User: How can a small helical binder hold a surface that mixes exposed aromatic rings with long, flexible charged side chains? The target is HisH, a subunit of bacterial imidazole glycerol phosphate synthase.

Target sequence: MNVTIVDYKVGNIGSLISMLSRLNINAKASSDADCILDSSAIILPGVGAYDRAMNSLKKLNLIKVLNECVYDKNIPVLGICLGAQILGKSSEEGEEKGLGFIDMEVIKFQNKNLSIPHMGWNYVKPIRKSKIFKNLDSDRRFYFVHSYYFKPKDKNNIESFSNYGDDFVSAVSKNNVYGVQFHPEKSHRFGLQLLKDFFYE

Starting minibinder: QNLSLEDLRRIVDYLESQAGKLSDRKRKDYEELKIDFDELERNPTEEGRMDMISYLYFMLGLPPFANLTGDQVFRKAQEWAQ

Backbone model:
């Protein structure tokens, strides 16, 4: 299995590489177009600013590469946290347009009674028998740290909800593209199982 | 969030002594905590310490980032293990 972590110069990927090695996946970080296009699957990681992420992809000439991965080669894509948010069309965090693979906005938590960011372990409630949740029983706990959340236009793109004062969409998908708001690489056996299910049918 | 490595060791040692009494679910939760602690002892980093504390608080039903002493968290571990 040839997995590439797209290195667009945002975030720390060490924990992700470490967890993938526990699955016998020797993932490599790369910004090289040919390496990414030759992958069996790719991961968009990231923490930090929405606009910085999109500007980095633009400067590295990776937007066209990712479009080819998704639309021409149907390469499976997993976006994690910031990497999931950029799968949408826009974010209230910034001014840049996202990749647009999923028709969704990213919006800020509005409830003034909540500490922002949402930080810590929380439950995830799938709304269907999803590929990424199929082998997690009732014990679906993941680590979150985010101030913005997914708002898909199409309910069919919603994979799960979580609760932080109000319910919010915590995972999304469209075709070969998946996005999770939480951090599987920080989520112990729960994150390990999600990654296993994503990569190994 | 101000739990020292010594505070964390004390809690882990206590939970290990109770492992035979824990339900299957609680034992699995403790085993994940033990993995964090073993890694932290091998490679003591601030990030590792904070990650372990975050999971410990969730496991015990404590508010995230509550400002609790080691003794307060230890008492919650005792309650949890019952």
């Amino acid at each position: 299995m040839n997995v590439t972590i797209v290195d667009y110069k945002v975030g720390n990927i060490g924990s992700l590489i470490s967890m993938l090695s526990r699955l016998n996946i020797n993932a490599k970080a790369s910004s090289d177009a040919d390496c990414i296009l030759d992958s069996s699957a790719i991961i968009l990681p990231g923490v930090g600013a929405y606009d910085r992420a999109m500007n980095s992809l633009k400067k590295l000439n990776l937007i066209k590469v990712l479009n080819e991965c998704v639309y021409d080669k149907n390469i499976p894509v997993l976006g994690i946290c910031l990497g999931a948010q950029i799968l949408g069309k826009s974010s209230e965090e910034g001014e840049e347009k996202g990749l647009g693979f999923i028709d969704m906005e990213v919006i800020k938590f509005q409830n003034k009674n909540l500490s922002i960011p949402h930080m810590g372990w929380n439950y995830v409630k799938p709304i269907r028998k999803s590929k990424i949740f199929k082998n997690l029983d009732s014990d679906r706990r993941f680590y979150f740290v985010h101030s913005y959340y997914f708002k898909p236009k199409d309910k069919n793109n919603i994979e799960s909800f979580s609760n932080y004062g109000d319910d919010f969409v915590s995972a999304v998908s469209k075709n070969n593209v998946y996005g999770v708001q939480f951090h599987p690489e920080k989520s112990h056996r729960f994150g390990l199982q999600l990654l296993k299910d994503f990569f190994y049918e | 969030q101000n739990l020292s490595l010594e505070d964390l060791r004390r809690i882990v040692d206590y939970l290990e002594s109770q492992a035979g009494k824990l339900s299957d679910r609680k034992r699995k939760d403790y085993e994940e905590l033990k993995i964090d602690f073993d890694e932290l002892e091998r490679n003591p980093t601030e990030e590792g310490r904070m990650d372990m504390i975050s999971y410990l608080y969730f496991m015990l039903g404590l508010p995230p980032f509550a400002n609790l002493t080691g003794d307060q968290v230890f008492r919650k571990a005792q309650e949890w293990a019952q």

Model: It has to cover the rings while giving nearby charges a partner or access to water. The target presents W121, Y123, R141 and Y143 on strands, M119, D139, K186 and H188 on loops, and R189 on a helix. The binder faces them with its second and third helices and a loop. All structures and binding effects here are predictions, and none of these binders has been made or tested.

User: Substitutions are in the binder, and each mutant is compared with the working design, the best so far. How does Y55E with F65I fare?

Model: It is strongly disfavored by the calculation. Y55, on the third helix, lies against the target's W121 and H188, while F65 in the loop touches its M119. The mutant has no reliable placement, so its contacts are unknown. A charge beside the tryptophan ring may be costly, but the effects of the two substitutions cannot be separated.

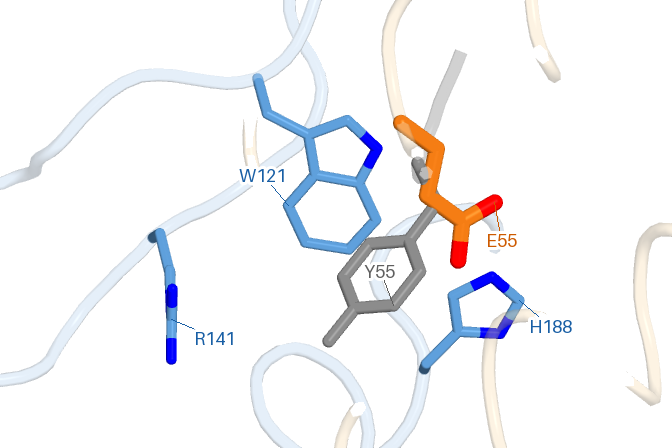
Y55E near the target's W121, R141 and H188, with the old side chain gray, the new one orange and target residues blue. The close-ups each come from a single predicted structure, whose polar contacts are dashed; a bond that most other predictions lack is treated as absent in the text.

User: What about F58W, on the third helix?

Model: The calculation disfavors it. F58 rests against the target's W121, Y123 and R141, and with tryptophan there the complex becomes uncertain. The larger ring may not fit among its present neighbors. The starting sequence remains the working design.

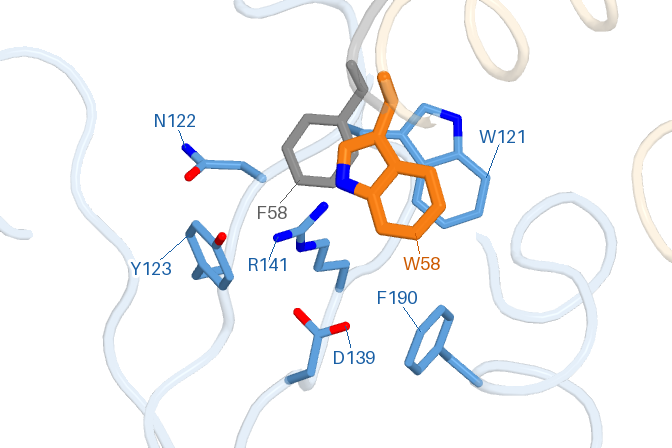
F58W with the target's W121, N122, Y123, D139, R141 and F190.

User: And F58W together with Y55L?

Model: This pair is favored and becomes the working design. L55 keeps the contact with the target's W121 but gives up H188, which the binder's I35 now touches. W58 retains the phenylalanine's partners and also reaches the target's N122, while the binder's E32 gains a salt bridge to R141.

Since F58W alone is disfavored, Y55L makes the difference in this setting. Positions 55 and 58 are about a helical turn apart, so the smaller leucine plausibly leaves room for the larger ring.

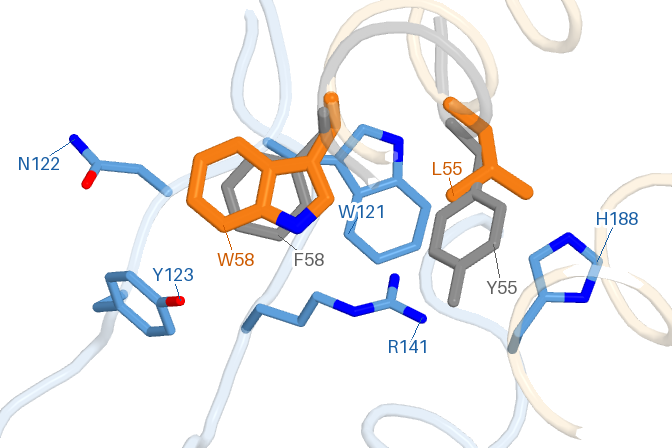
F58W and Y55L among the target's W121, N122, Y123, R141 and H188.

User: What happens with K28L and S54W?

Model: They are heavily disfavored. K28, on the second helix, only grazes the target's R189, whereas S54, on the third, sits against its Y143. The mutant cannot be placed with confidence. Tryptophan may be too bulky for a space that suits serine, though this pair alone cannot establish that.

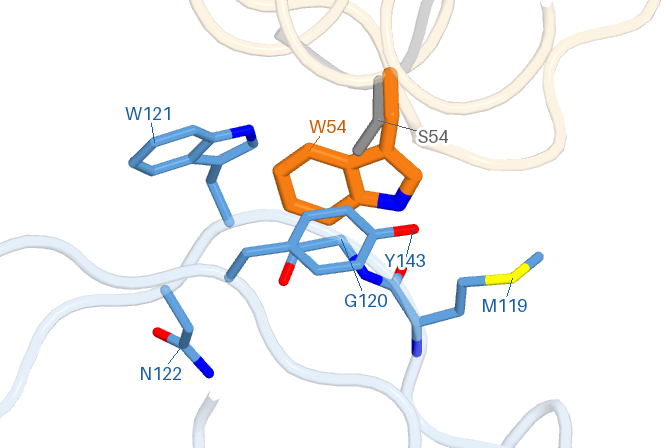
S54W, laid onto the earlier design's pose, with the target's M119, G120, W121, N122 and Y143.

User: How do E32R and E47R compare?

Model: The calculation disfavors them by a wide margin. E32, on the second helix, forms salt bridges with the target's R141 and R189, lies along H188 and R189, and hydrogen-bonds to the R189 backbone. E47, on the third, pairs with the target's K186. No dependable complex emerges, probably because both reversals aim positive charge at a positive surface.

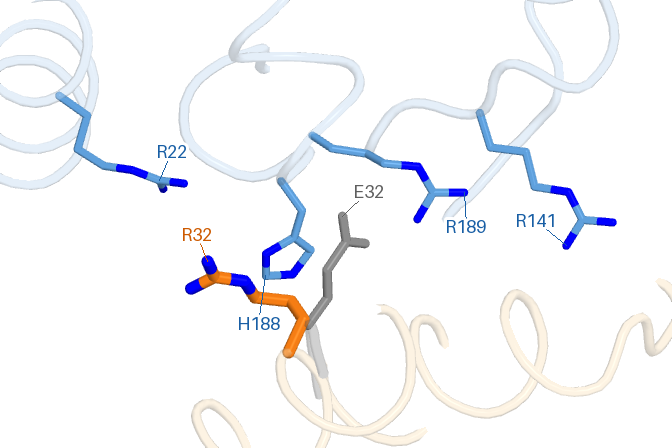
E32R with the target's R22, R141, H188 and R189.

User: Take D29M with D51Y.

Model: That mutant is strongly disfavored. D29, on the second helix, bridges the target's R141 and R189, and D51, on the third, pairs with its K186. Neither methionine nor tyrosine can replace a negative charge, which may explain why the binder finds no clear position. Either loss could be responsible.

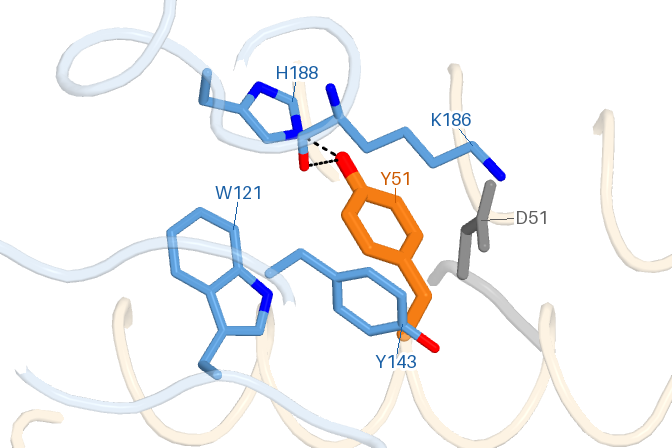
D51Y with the target's W121, Y143, K186 and H188.

User: What does E32Q do by itself?

Model: It is sharply disfavored by the calculation. Glutamine has nearly the shape of glutamate and can still hydrogen-bond, but it cannot form salt bridges with the target's R141 and R189. The predicted pose becomes unreliable. With only one substitution involved, the natural inference is that position 32 needs its charge.

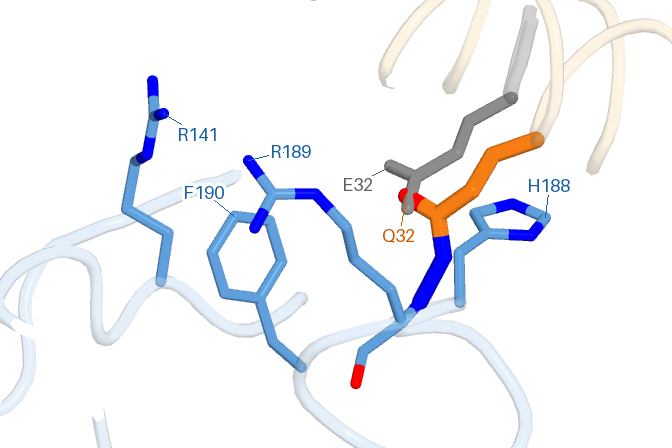
E32Q with the target's R141, H188, R189 and F190.

User: And K28L paired with M52A?

Model: The calculation favors this mutant, and both substitutions enter the working design. L28 only brushes the target's R189, as lysine did, and position 52 on the third helix has no lasting target contact before or after. Elsewhere, the binder's E32 gains a backbone hydrogen bond with H188 and its D36 settles against that histidine, while W58 loses touch with N122.

These contacts do not clearly explain the gain. Removing a positive charge near an arginine may help, but neither substitution is isolated. The result does make S54W the likelier problem in the earlier K28L mutant.

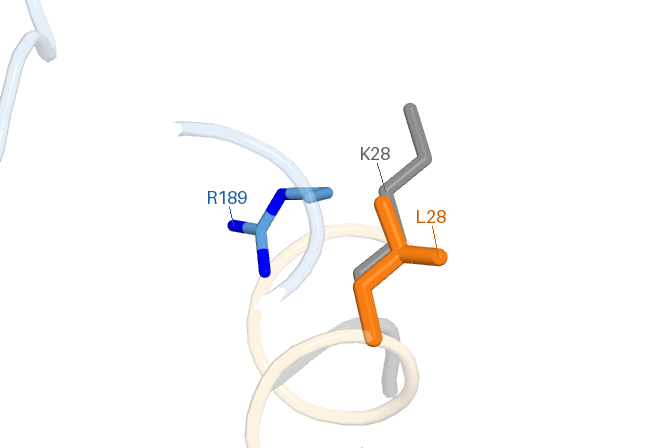
K28L beside the target's R189.

User: What comes of D29Q and L55T?

Model: Together they are strongly disfavored, and the binding arrangement is unresolved. D29Q removes the charge that pairs with the target's R141 and R189. L55T offers its W121 a shorter, more polar side chain that also suits a helix less well. Either could account for the result.

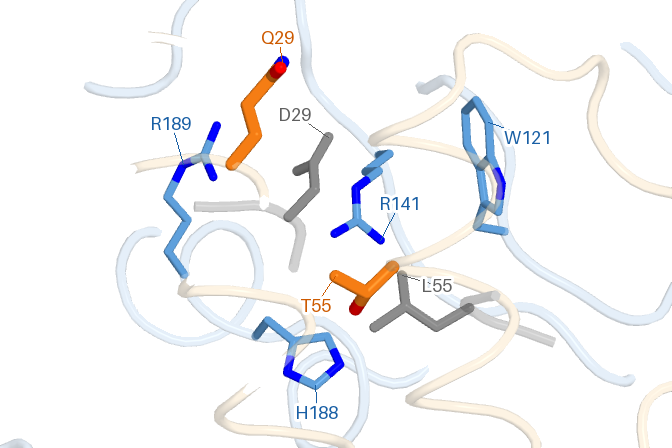
L55T and D29Q with the target's W121, R141, H188 and R189.

User: How does D51E fare?

Model: It is favored by the calculation and joins the working design. E51 keeps the aspartate's salt bridge to the target's K186 and now also nestles against K186 and Y143. The binder's M50 picks up the target's M119, and W58 regains N122. The extra methylene appears to add packing while preserving the charge pair.

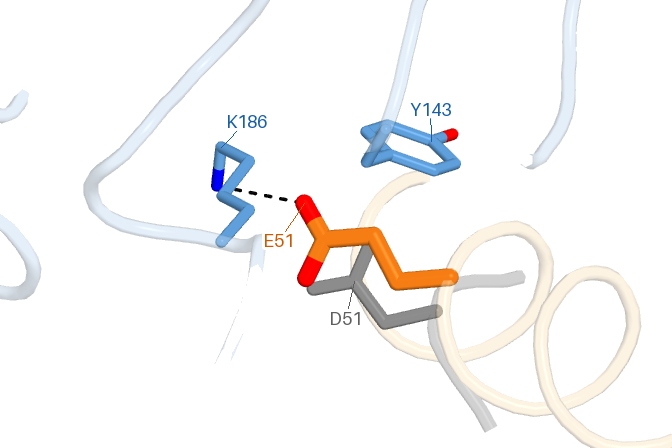
D51E with the target's Y143 and K186.

User: What about L28P with E32R?

Model: The calculation weighs heavily against them. In the working design, L28 now lies against the target's R189, and E32 engages H188 and R189, including a salt bridge to the arginine. The mutant has no trustworthy pose. Proline may distort the second helix, and arginine at 32 would be expected to repel R189.

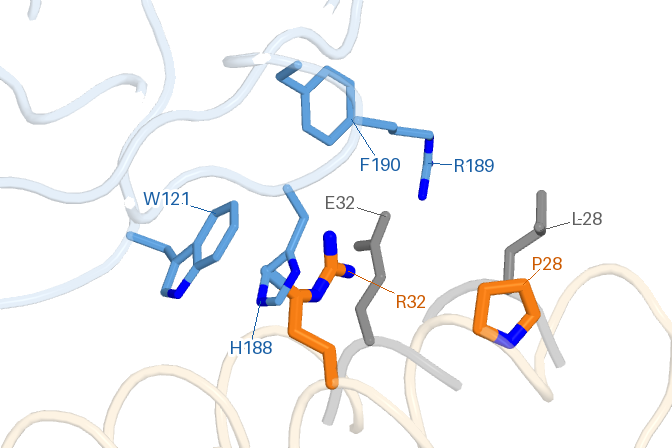
E32R and L28P with the target's W121, H188, R189 and F190.

User: What does E32Q do in this working design?

Model: It is strongly disfavored here too, with no convincing complex. E32 now has a salt bridge only to the target's R189, alongside its packing and hydrogen bonds at H188 and R189. The substitutions adopted in the meantime evidently do not make its charge dispensable.

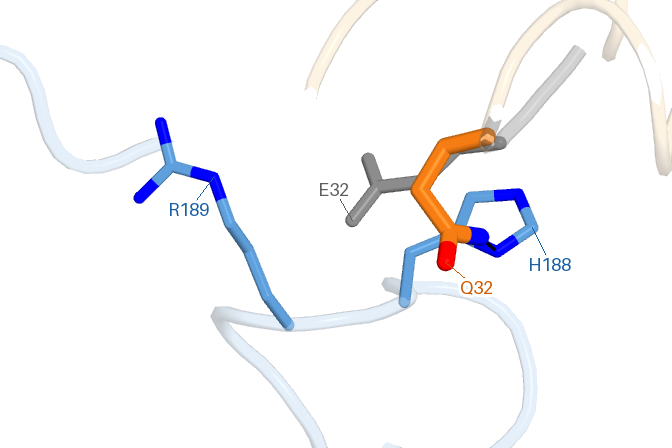
E32Q beside the target's H188 and R189.

User: And E32L with I35L?

Model: This mutant is disfavored by a large margin and cannot be confidently positioned. Leucine at 32 has no side-chain charge or hydrogen bond to offer the target's R189. I35L, on the same helix, reshapes a contact with its H188. Losing the glutamate could be enough, so little can be said about I35L itself.

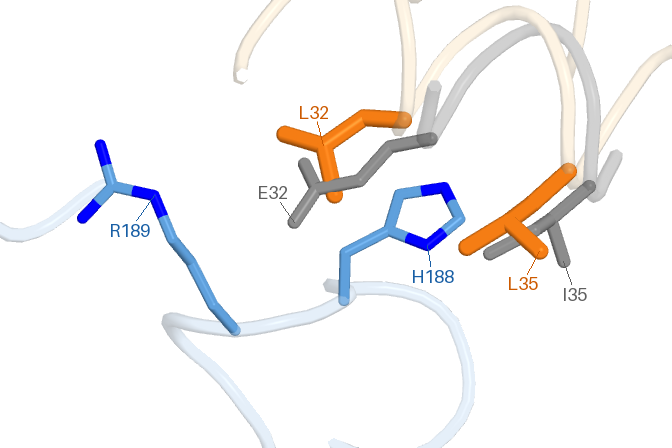
E32L and I35L with the target's H188 and R189.

User: What is the result for R25H and L55S?

Model: The calculation strongly disfavors the pair. R25, on the second helix, forms a salt bridge with the target's D139, although it also sits near the like charge of R189. H25 makes no persistent contact. S55 trades leucine's packing on the target's W121 for a hydrogen bond to it. That bond apparently cannot offset the combined loss of a charge pair and nonpolar cover.

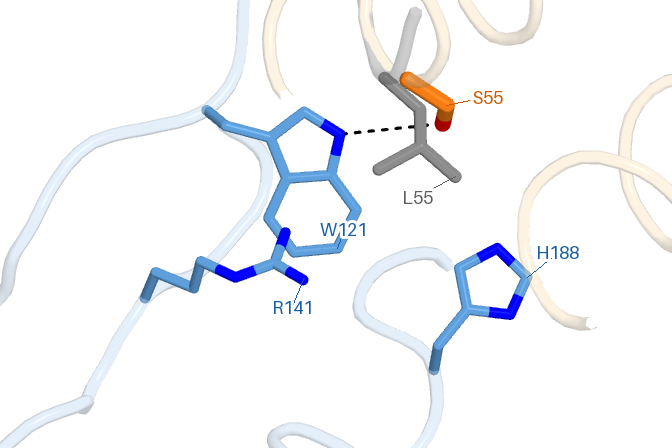
L55S with the target's W121, R141 and H188.

User: How about S54I with L55Y?

Model: They are heavily disfavored, leaving the pose in doubt. Isoleucine adds branched bulk where serine meets the target's Y143. Tyrosine, replacing the leucine against its W121, restores the Y55 and W58 combination that was disfavored earlier. Crowding is plausible at either position.

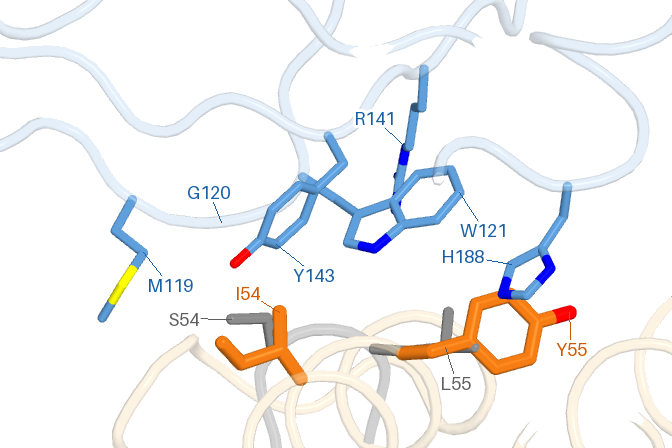
S54I and L55Y with the target's M119, G120, W121, R141, Y143 and H188.

User: What do M50K and E51R do?

Model: The calculation disfavors them. K50 still touches the target's M119, and R51 still lies against Y143 and K186, but the salt bridge to K186 becomes a meeting of like charges. The binder's S54 leaves Y143 and hydrogen-bonds to the W121 backbone, and W58 loses N122. The long side chains seem to preserve their packing, making charge the likely cost, though the two are not tested separately.

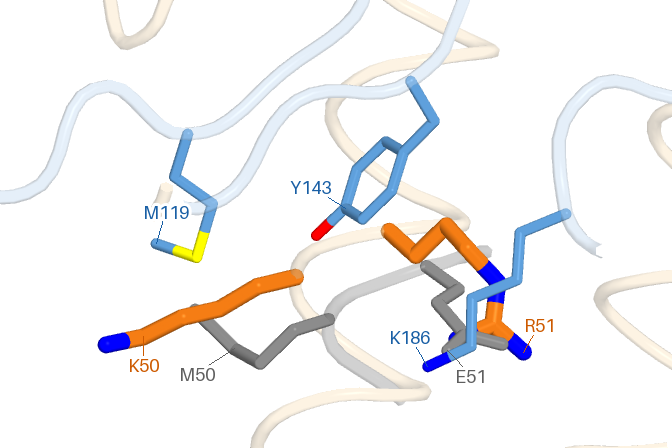
E51R and M50K with the target's M119, Y143 and K186.

User: And F65N, in the loop?

Model: The calculation is essentially indifferent to it. Phenylalanine's contact with the target's M119 gives way to hydrogen bonds from asparagine to its S115 and Y164, and the binder's R25 comes near the like charge of R141. The gains and losses may roughly cancel. The working design keeps F65.

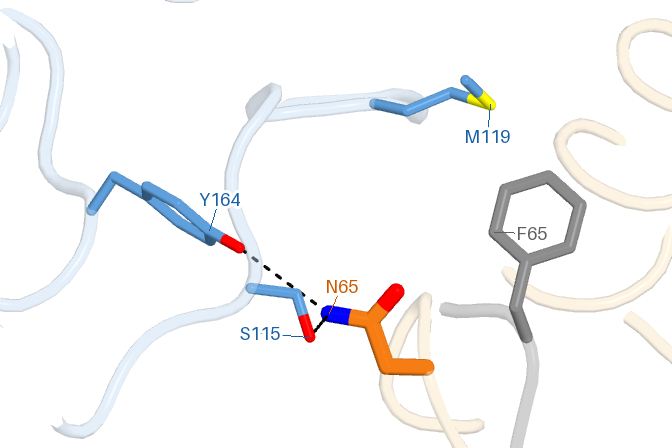
F65N with the target's S115, M119 and Y164.

User: Which design is best overall?

Model: The one carrying K28L, D51E, M52A, Y55L and F58W. The calculation strongly favors it over the start, and its interface is predicted with confidence.

Final sequence: QNLSLEDLRRIVDYLESQAGKLSDRKRLDYEELKIDFDELERNPTEEGRMEAISLLYWMLGLPPFANLTGDQVFRKAQEWAQ

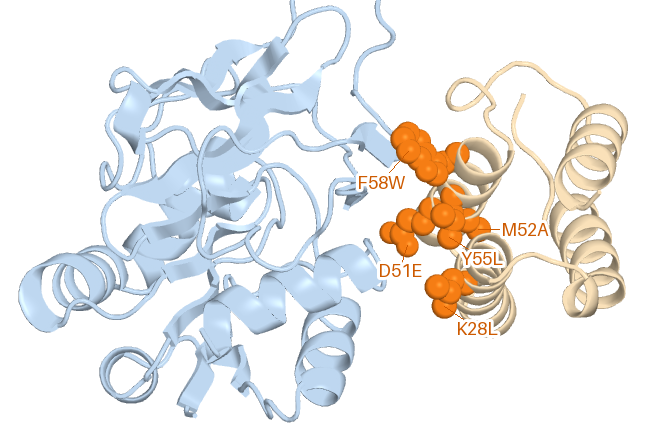
The whole final complex, with the target pale blue, the binder pale orange and side chains that differ from the start as orange spheres.

User: So what does this target want from a binder?

Model: The predictions favor acids facing its basic residues, next to carefully sized nonpolar side chains. The clearest case is the binder's E32, at the target's H188 and R189, where even glutamine is strongly disfavored. At 51, glutamate is preferred to aspartate, pairing with the target's K186 and reaching Y143. The binder's D29 and E47 add charge pairs, as does R25 with the target's D139, though these are only changed alongside other positions.

Over the target's W121, the favored combination is leucine at 55 with tryptophan at 58, and a small serine remains at 54. The binder's I35 and D36 flank the target's H188, and M50 meets its M119. L28 and A52 are favored as a pair, while position 65 accepts phenylalanine or asparagine.

The mutants disfavored in the predictions suggest what to avoid: neutralizing or reversing the interface acids, adding bulk at 54, putting a small polar or charged residue at 55, and combining tyrosine at 55 with tryptophan at 58.